Side-chain swaps in a nanobody directed at a fungal A/B barrel protein

The target is a stress-response A/B barrel domain-containing protein from Agaricomycetes, with the sequence: MSAPIVHIVSFKYKDPAVAPEAARKFAALKDECKLDNGKGAPYIASFAGGSNISPEGMTKGLHQTFVMTFPDIPTRDYYLDHDPAHQAFKDYIFPLVEDAFVFDFKDGSYALAS

The starting binder is a nanobody of 117 residues: QVQLQESGGGLVQPGGSLRLSCAASGFTFSSKNMRWYRQAPGEEREFVAFINSDGSYTNYADSVKGRFTISRDNGKNTLYLQMNSLKPEDTAVYFCVAEMRPYRPSWGQGTQVTVSS

Here is the predicted structure of the unmutated complex.
Amino acid sequence: MSAPIVHIVSFKYKDPAVAPEAARKFAALKDECKLDNGKGAPYIASFAGGSNISPEGMTKGLHQTFVMTFPDIPTRDYYLDHDPAHQAFKDYIFPLVEDAFVFDFKDGSYALAS
Amino acid sequence: QVQLQESGGGLVQPGGSLRLSCAASGFTFSSKNMRWYRQAPGEEREFVAFINSDGSYTNYADSVKGRFTISRDNGKNTLYLQMNSLKPEDTAVYFCVAEMRPYRPSWGQGTQVTVSS
Repeated sequence: MSAPIVHIVSFKYKDPAVAPEAARKFAALKDECKLDNGKGAPYIASFAGGSNISPEGMTKGLHQTFVMTFPDIPTRDYYLDHDPAHQAFKDYIFPLVEDAFVFDFKDGSYALAS
Repeated sequence: QVQLQESGGGLVQPGGSLRLSCAASGFTFSSKNMRWYRQAPGEEREFVAFINSDGSYTNYADSVKGRFTISRDNGKNTLYLQMNSLKPEDTAVYFCVAEMRPYRPSWGQGTQVTVSS
């Protein structure tokens, strides 16, 4: 089994009061995202998330970070482009986010793409 | 750069119909998922409808299912919203939205729809 794909998303909300509900909806994707247009198995291997507790002042203004893993690139691509639960989350979150950070990597792959 | 220009809004009686258009330019329209949102005065922007890049999948907010139809013409770089059986609660500014970046979509300027007897 090759190394999993790590997907990192951080949000800055326009109104921080939405953060608890937004976090609950994002976390629910671990159970709601399923292959085969929702008819198949769940495929998100792990999910962690939380509000910033770093005292270092280096958050770039972002409020919450979520880290999830996928077994491979095709499954990560399905999450990004096709998963109906993820699309519904985007429908909800798009007007609420002021800024975001997204970063994906395969553990052990350090070469920079040109 | 990215330009989204809504049109087709106006004043209509309850039960009436309107068709909104959104002319898109400055990006490859056929490669992007598109959405409609709406915003009533003093309220947050609310999801209305979604269509994927080739038009094969659509989804709607519960409040508009069966009354509204989202569609696209990739040859004309135009997004549409057919609104039937309009109700006073549909009164809002309607926005065309392009999924240009994860969580940083591009928004049109909006077109006003007013449903009043």

Residues are numbered sequentially along each chain, not by an antibody scheme. All structures and binding outcomes described here are computed rather than measured.

The site centres on a helical stretch of the target, from His86 to Pro95, and the nearby strand residues Val9, Phe11 and Val102. From the binder's CDR3 loop, Tyr103 reaches both helix and strands, while Glu99 pairs with target Lys90. Arg35 of CDR1 pairs with target Asp91, and several framework side chains rest against the helix. Each candidate is built on and compared with the reference, the best design so far, which is initially the starting binder.

The Glu99Gln swap in CDR3 seems to hurt predicted binding badly. Glutamate lies against target Lys90 and Phe94 and forms a salt bridge with the lysine, whereas the glutamine candidate cannot be placed reliably on the target. Since glutamine is similar in size but neutral, the lost charge is the likely cause.

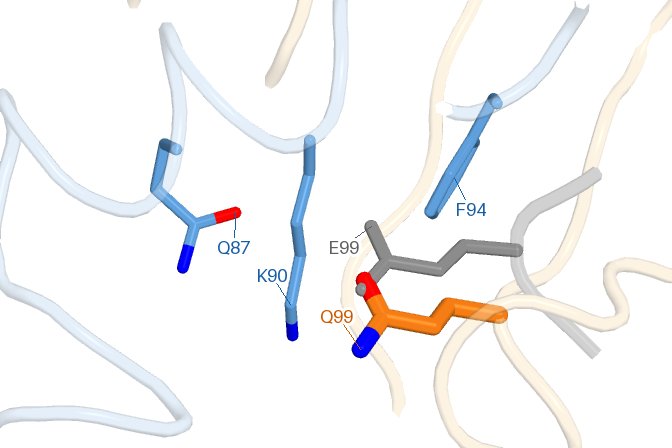
Glu99Gln, with the old side chain in gray, the new one in orange, and target Gln87, Lys90 and Phe94 in blue. These views use one predicted model apiece and draw its polar contacts as dashes; only those that persist from model to model count as bonds in the text.

Arg35Lys in CDR1, compared with the reference, is predicted to reduce affinity greatly. Besides its salt bridge to target Asp91, arginine hydrogen-bonds to target Gln87 and touches Phe94. Lysine keeps the charge but yields no convincing complex, which suggests that arginine's reach or its flat guanidinium group also matters.

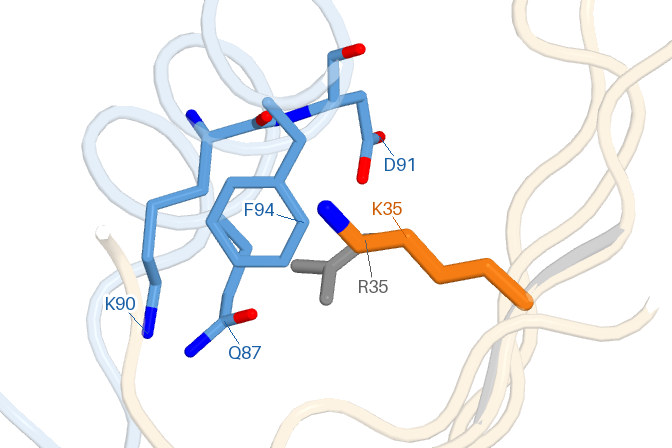
Arg35Lys, overlaid on the reference pose, with target Gln87, Lys90, Asp91 and Phe94.

Should the binder carry Tyr103Trp, its predicted affinity will fall. Tyrosine occupies a largely hydrophobic pocket formed by target Val9, Phe11, Phe89, Lys90, Ile93 and Val102, and hydrogen-bonds to His86. Tryptophan keeps that packing and adds target Phe94 and Ala100, but loses the hydrogen bond. The extra surface apparently does not make up for tyrosine's particular fit.

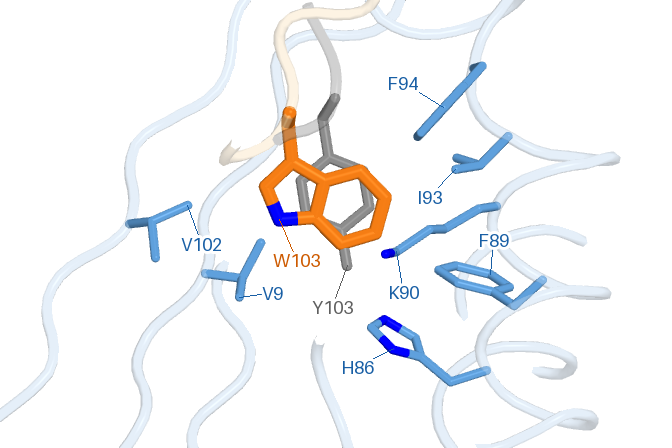
Tyr103Trp among target Val9, His86, Phe89, Ile93 and Phe94.

Together, Tyr103Asp and Arg104Lys seem to do severe harm to modelled binding. The original residues fill the pocket and form a salt bridge with target Asp99, respectively; their replacements leave the binder's placement uncertain. Burying a carboxylate among hydrophobic residues is plausibly costly, although this candidate does not separate the swaps.

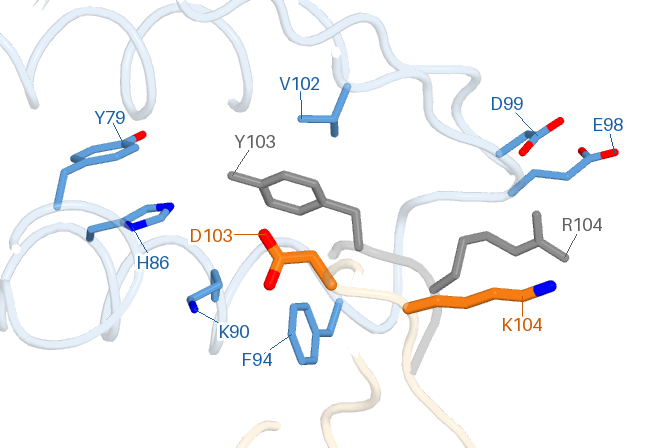
Tyr103Asp and Arg104Lys, overlaid on the reference pose, with target His86, Lys90, Phe94 and Asp99.

Arg35Phe with Glu99Tyr is predicted to lower affinity far below that of the reference. Neutral aromatic rings replace the charged partners of target Asp91 and Lys90, and no dependable binding mode emerges. This part of the helix probably needs complementary charge, despite the nearby ring of target Phe94.

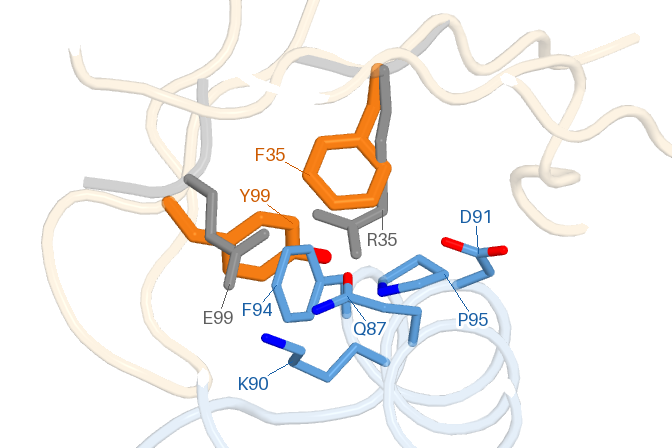
Arg35Phe and Glu99Tyr, overlaid on the reference pose, with target Lys90, Asp91 and Phe94.

If the binder takes Tyr103Ile and Pro105Val, its affinity is expected to drop steeply. The pair removes both the pocket tyrosine and a CDR3 proline that leans on target Phe94. The resulting complex is too uncertain to interpret, but poorer pocket filling and a looser loop could each contribute.

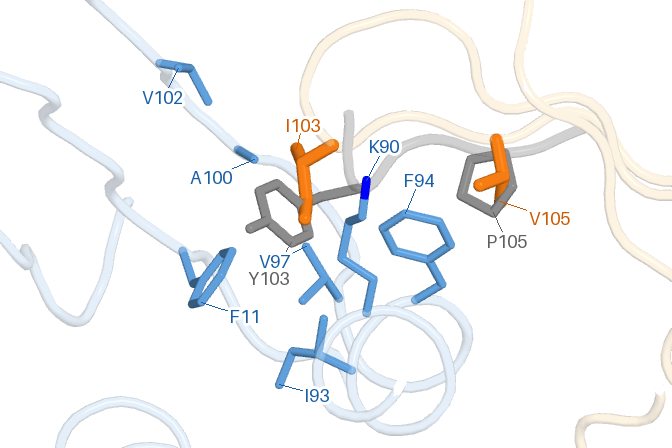
Tyr103Ile and Pro105Val beside target Phe11, Lys90, Ile93 and Phe94.

The Tyr103Leu swap seems to weaken predicted binding. Leucine touches target Phe11, Lys90 and Phe94, but gives up the rest of the pocket and the His86 hydrogen bond, so it is probably an incomplete substitute. Elsewhere, binder Arg101 gains a salt bridge to target Asp81, while binder Arg104 loses its bridge to target Asp99.

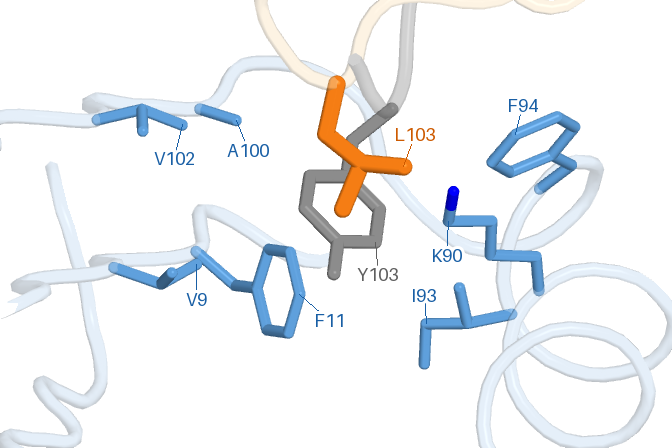
Tyr103Leu with target Val9, Phe11, Lys90 and Phe94.

Pro102Glu in CDR3, compared with the reference, is predicted to enhance affinity. Proline only grazes target Val102, whereas glutamate rests against target His86 and hydrogen-bonds to it. A longer, polar side chain appears to suit this edge of the pocket. This candidate becomes the reference.

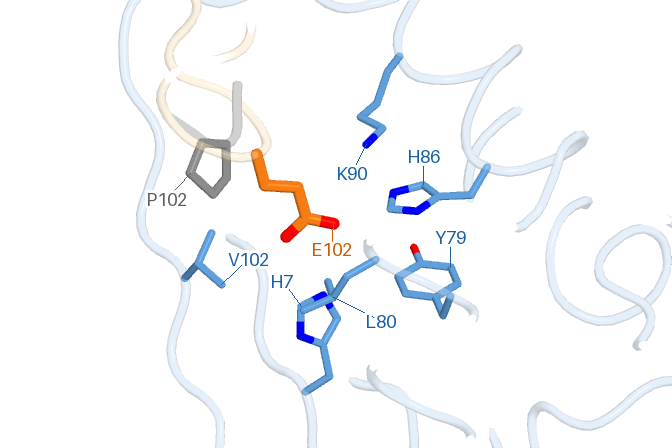
Pro102Glu with target His7, Leu80, His86 and Val102.

Should the binder also carry Asn33Asp and Arg104Lys, its predicted affinity will rise. In CDR1, Asn33 brushes target Asp81 and Gln87, while aspartate makes no lasting contact. Lys104 retains the salt bridge to target Asp99, and binder Glu102 loses its packing against target His86. These contacts do not explain the gain, and neither swap can be credited alone. Both pass into the reference.

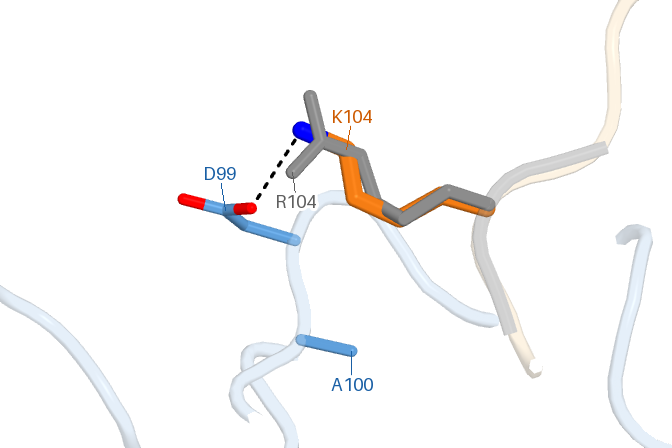
Arg104Lys beside target Asp99 and Ala100.

The Ser31Lys swap in CDR1 seems to make little difference to computed affinity. Neither side chain engages the target consistently. Binder Glu102 gains a hydrogen bond to target His7 and recovers its packing against His86, without evident benefit, and the swap is not kept.

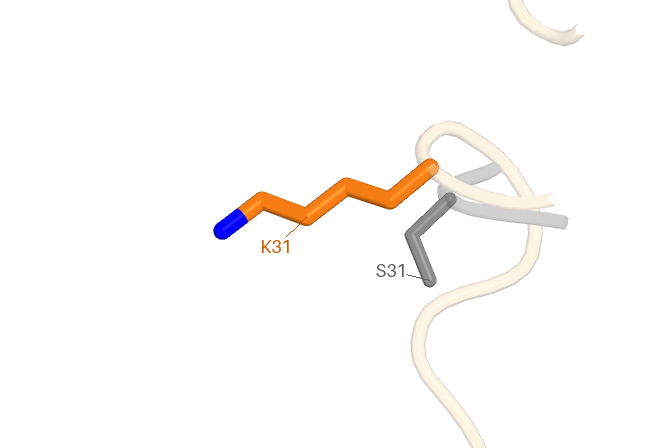
Ser31Lys, with no target residue near enough to draw.

Met100Leu in CDR3 is predicted to leave affinity close to that of the reference. One hydrophobic side chain replaces another, and neither holds a contact with the target, which may explain the tolerance. Methionine stays.

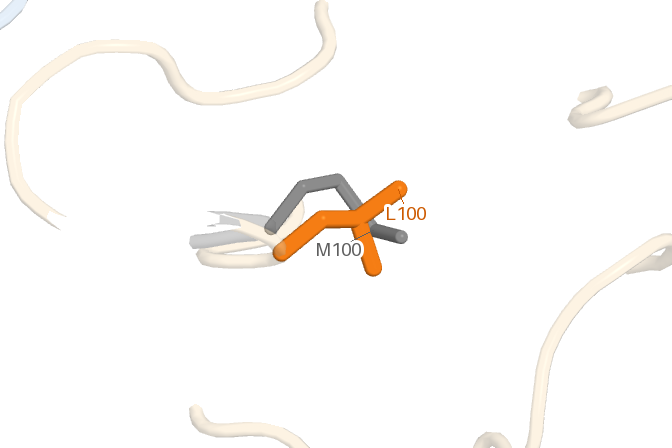
Met100Leu, with no target residue close enough to appear.

With Tyr57Ser and Glu99Val, the binder's affinity is expected to fall sharply. In CDR2, Tyr57 skims target Pro84 and Gln87, whereas serine has no regular partner. The binder adopts a different pose, with Val99 against target Asp81, His82 and Gln87 instead of Lys90 and Phe94. Loss of the salt bridge would fit the Glu99Gln result, though Tyr57Ser may contribute.

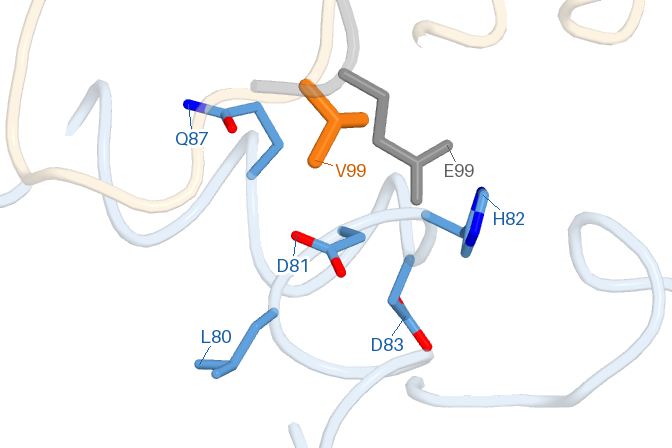
Glu99Val, with the reference binder overlaid on the candidate's pose, near target Asp81, His82 and Gln87.

The combination of Asn59Leu and Tyr103Arg seems very damaging to predicted binding. Asn59 of CDR2 has only a marginal contact with target Asp91, while Tyr103 fills the pocket; with both replaced, no trustworthy arrangement is found. A charged group in the pocket is the likelier problem, but its effect is not isolated.

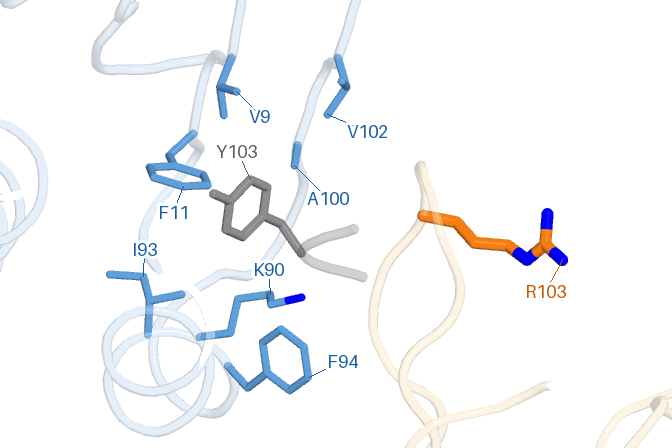
Tyr103Arg, overlaid on the reference pose, with target Val9, Phe11, Lys90 and Ile93.

Arg101Gly in CDR3, relative to the reference, is predicted to increase affinity. Neither residue has a persistent target contact, but neighbouring contacts change. Binder Glu102 gains a hydrogen bond to target His7 and packing against Leu80 and His86, while binder Lys104 loses its bridge to target Asp99. Glycine's flexibility may let the loop settle more favourably, although similar histidine contacts brought no gain with Ser31Lys. This candidate becomes the reference.

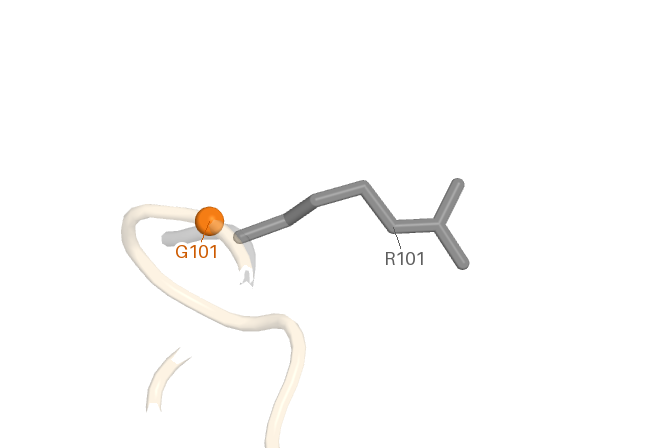
Arg101Gly, with no target residue within drawing range.

Should this reference carry Arg35Lys, its predicted affinity will decline. Lysine here preserves the salt bridge to target Asp91 and the contact with Phe94, and that phenylalanine gains binder Val97 as a partner while losing binder Trp107. The contacts offer no clear cause, but charge alone again appears insufficient, and arginine stays.

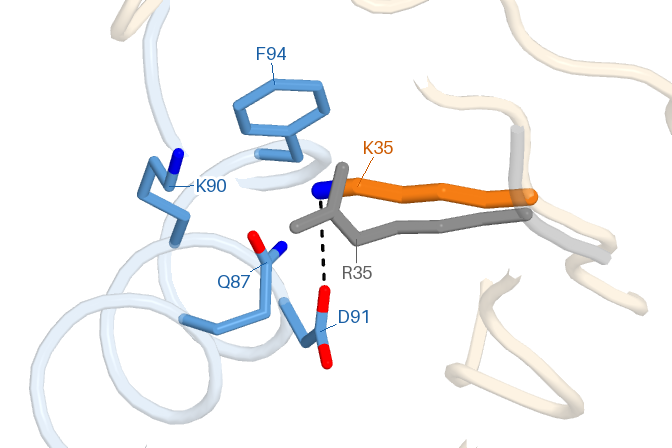
Arg35Lys with target Gln87, Lys90, Asp91 and Phe94.

The Tyr103Asn swap seems to impair modelled binding severely. Tyrosine's pocket contacts and His86 hydrogen bond give way to a poorly defined complex. Asparagine can form hydrogen bonds, but is probably too short and polar to replace the ring.

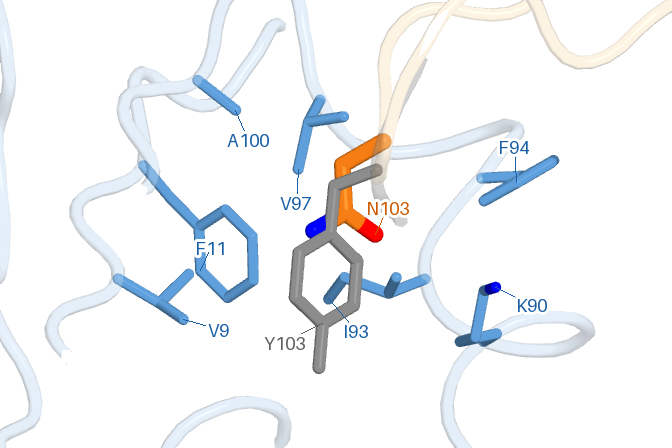
Tyr103Asn with target Val9, Phe11, Lys90 and Ile93.

Tyr103Asp alone, compared with the reference, is predicted to reduce affinity drastically. With aspartate in place of the pocket tyrosine, the binder finds no reliable position. The swap is thus harmful by itself, presumably because it leaves the pocket underfilled and brings charge to a hydrophobic surface.

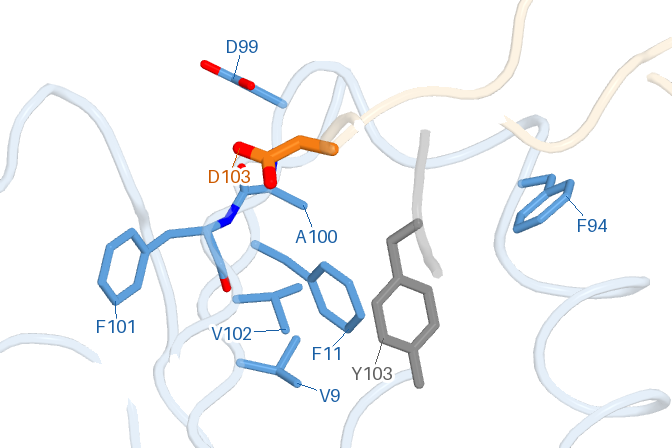
Tyr103Asp, overlaid on the reference pose, with target Val9, Phe11, Phe94 and Val102.

The best design overall carries Asn33Asp, Arg101Gly, Pro102Glu and Arg104Lys. Its interface is modelled with confidence, and it is predicted to bind far better than the starting nanobody.

Its sequence is: QVQLQESGGGLVQPGGSLRLSCAASGFTFSSKDMRWYRQAPGEEREFVAFINSDGSYTNYADSVKGRFTISRDNGKNTLYLQMNSLKPEDTAVYFCVAEMGEYKPSWGQGTQVTVSS

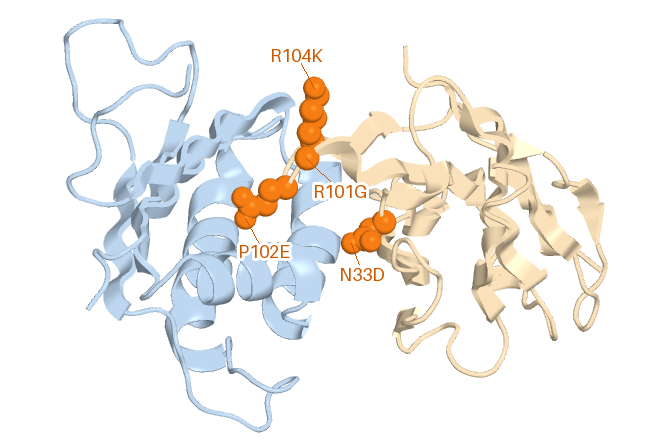
The whole final complex, with the target in pale blue, the binder in pale orange and the side chains that differ from the start as orange spheres.

The predictions favour a binder that places tyrosine at position 103, with its ring in the pocket between the target's helix and strands and a hydrogen bond to target His86. They also favour complementary charges along the helix: binder Glu99 for target Lys90, and arginine rather than lysine at position 35 for target Asp91. Glutamate at binder position 102 engages the target's histidines, and glycine is preferred to arginine beside it at 101. Asp33 and Lys104 are supported only as a pair.

Binder Tyr37, Arg45, Phe47, Phe50, Pro105 and Trp107 supply the surrounding packing, though none is varied alone, while positions 31 and 100 tolerate the swaps tried. The changes to avoid, on these predictions, are removing the charges that face target Lys90 and Asp91, and replacing the pocket tyrosine, especially with a small polar or charged side chain.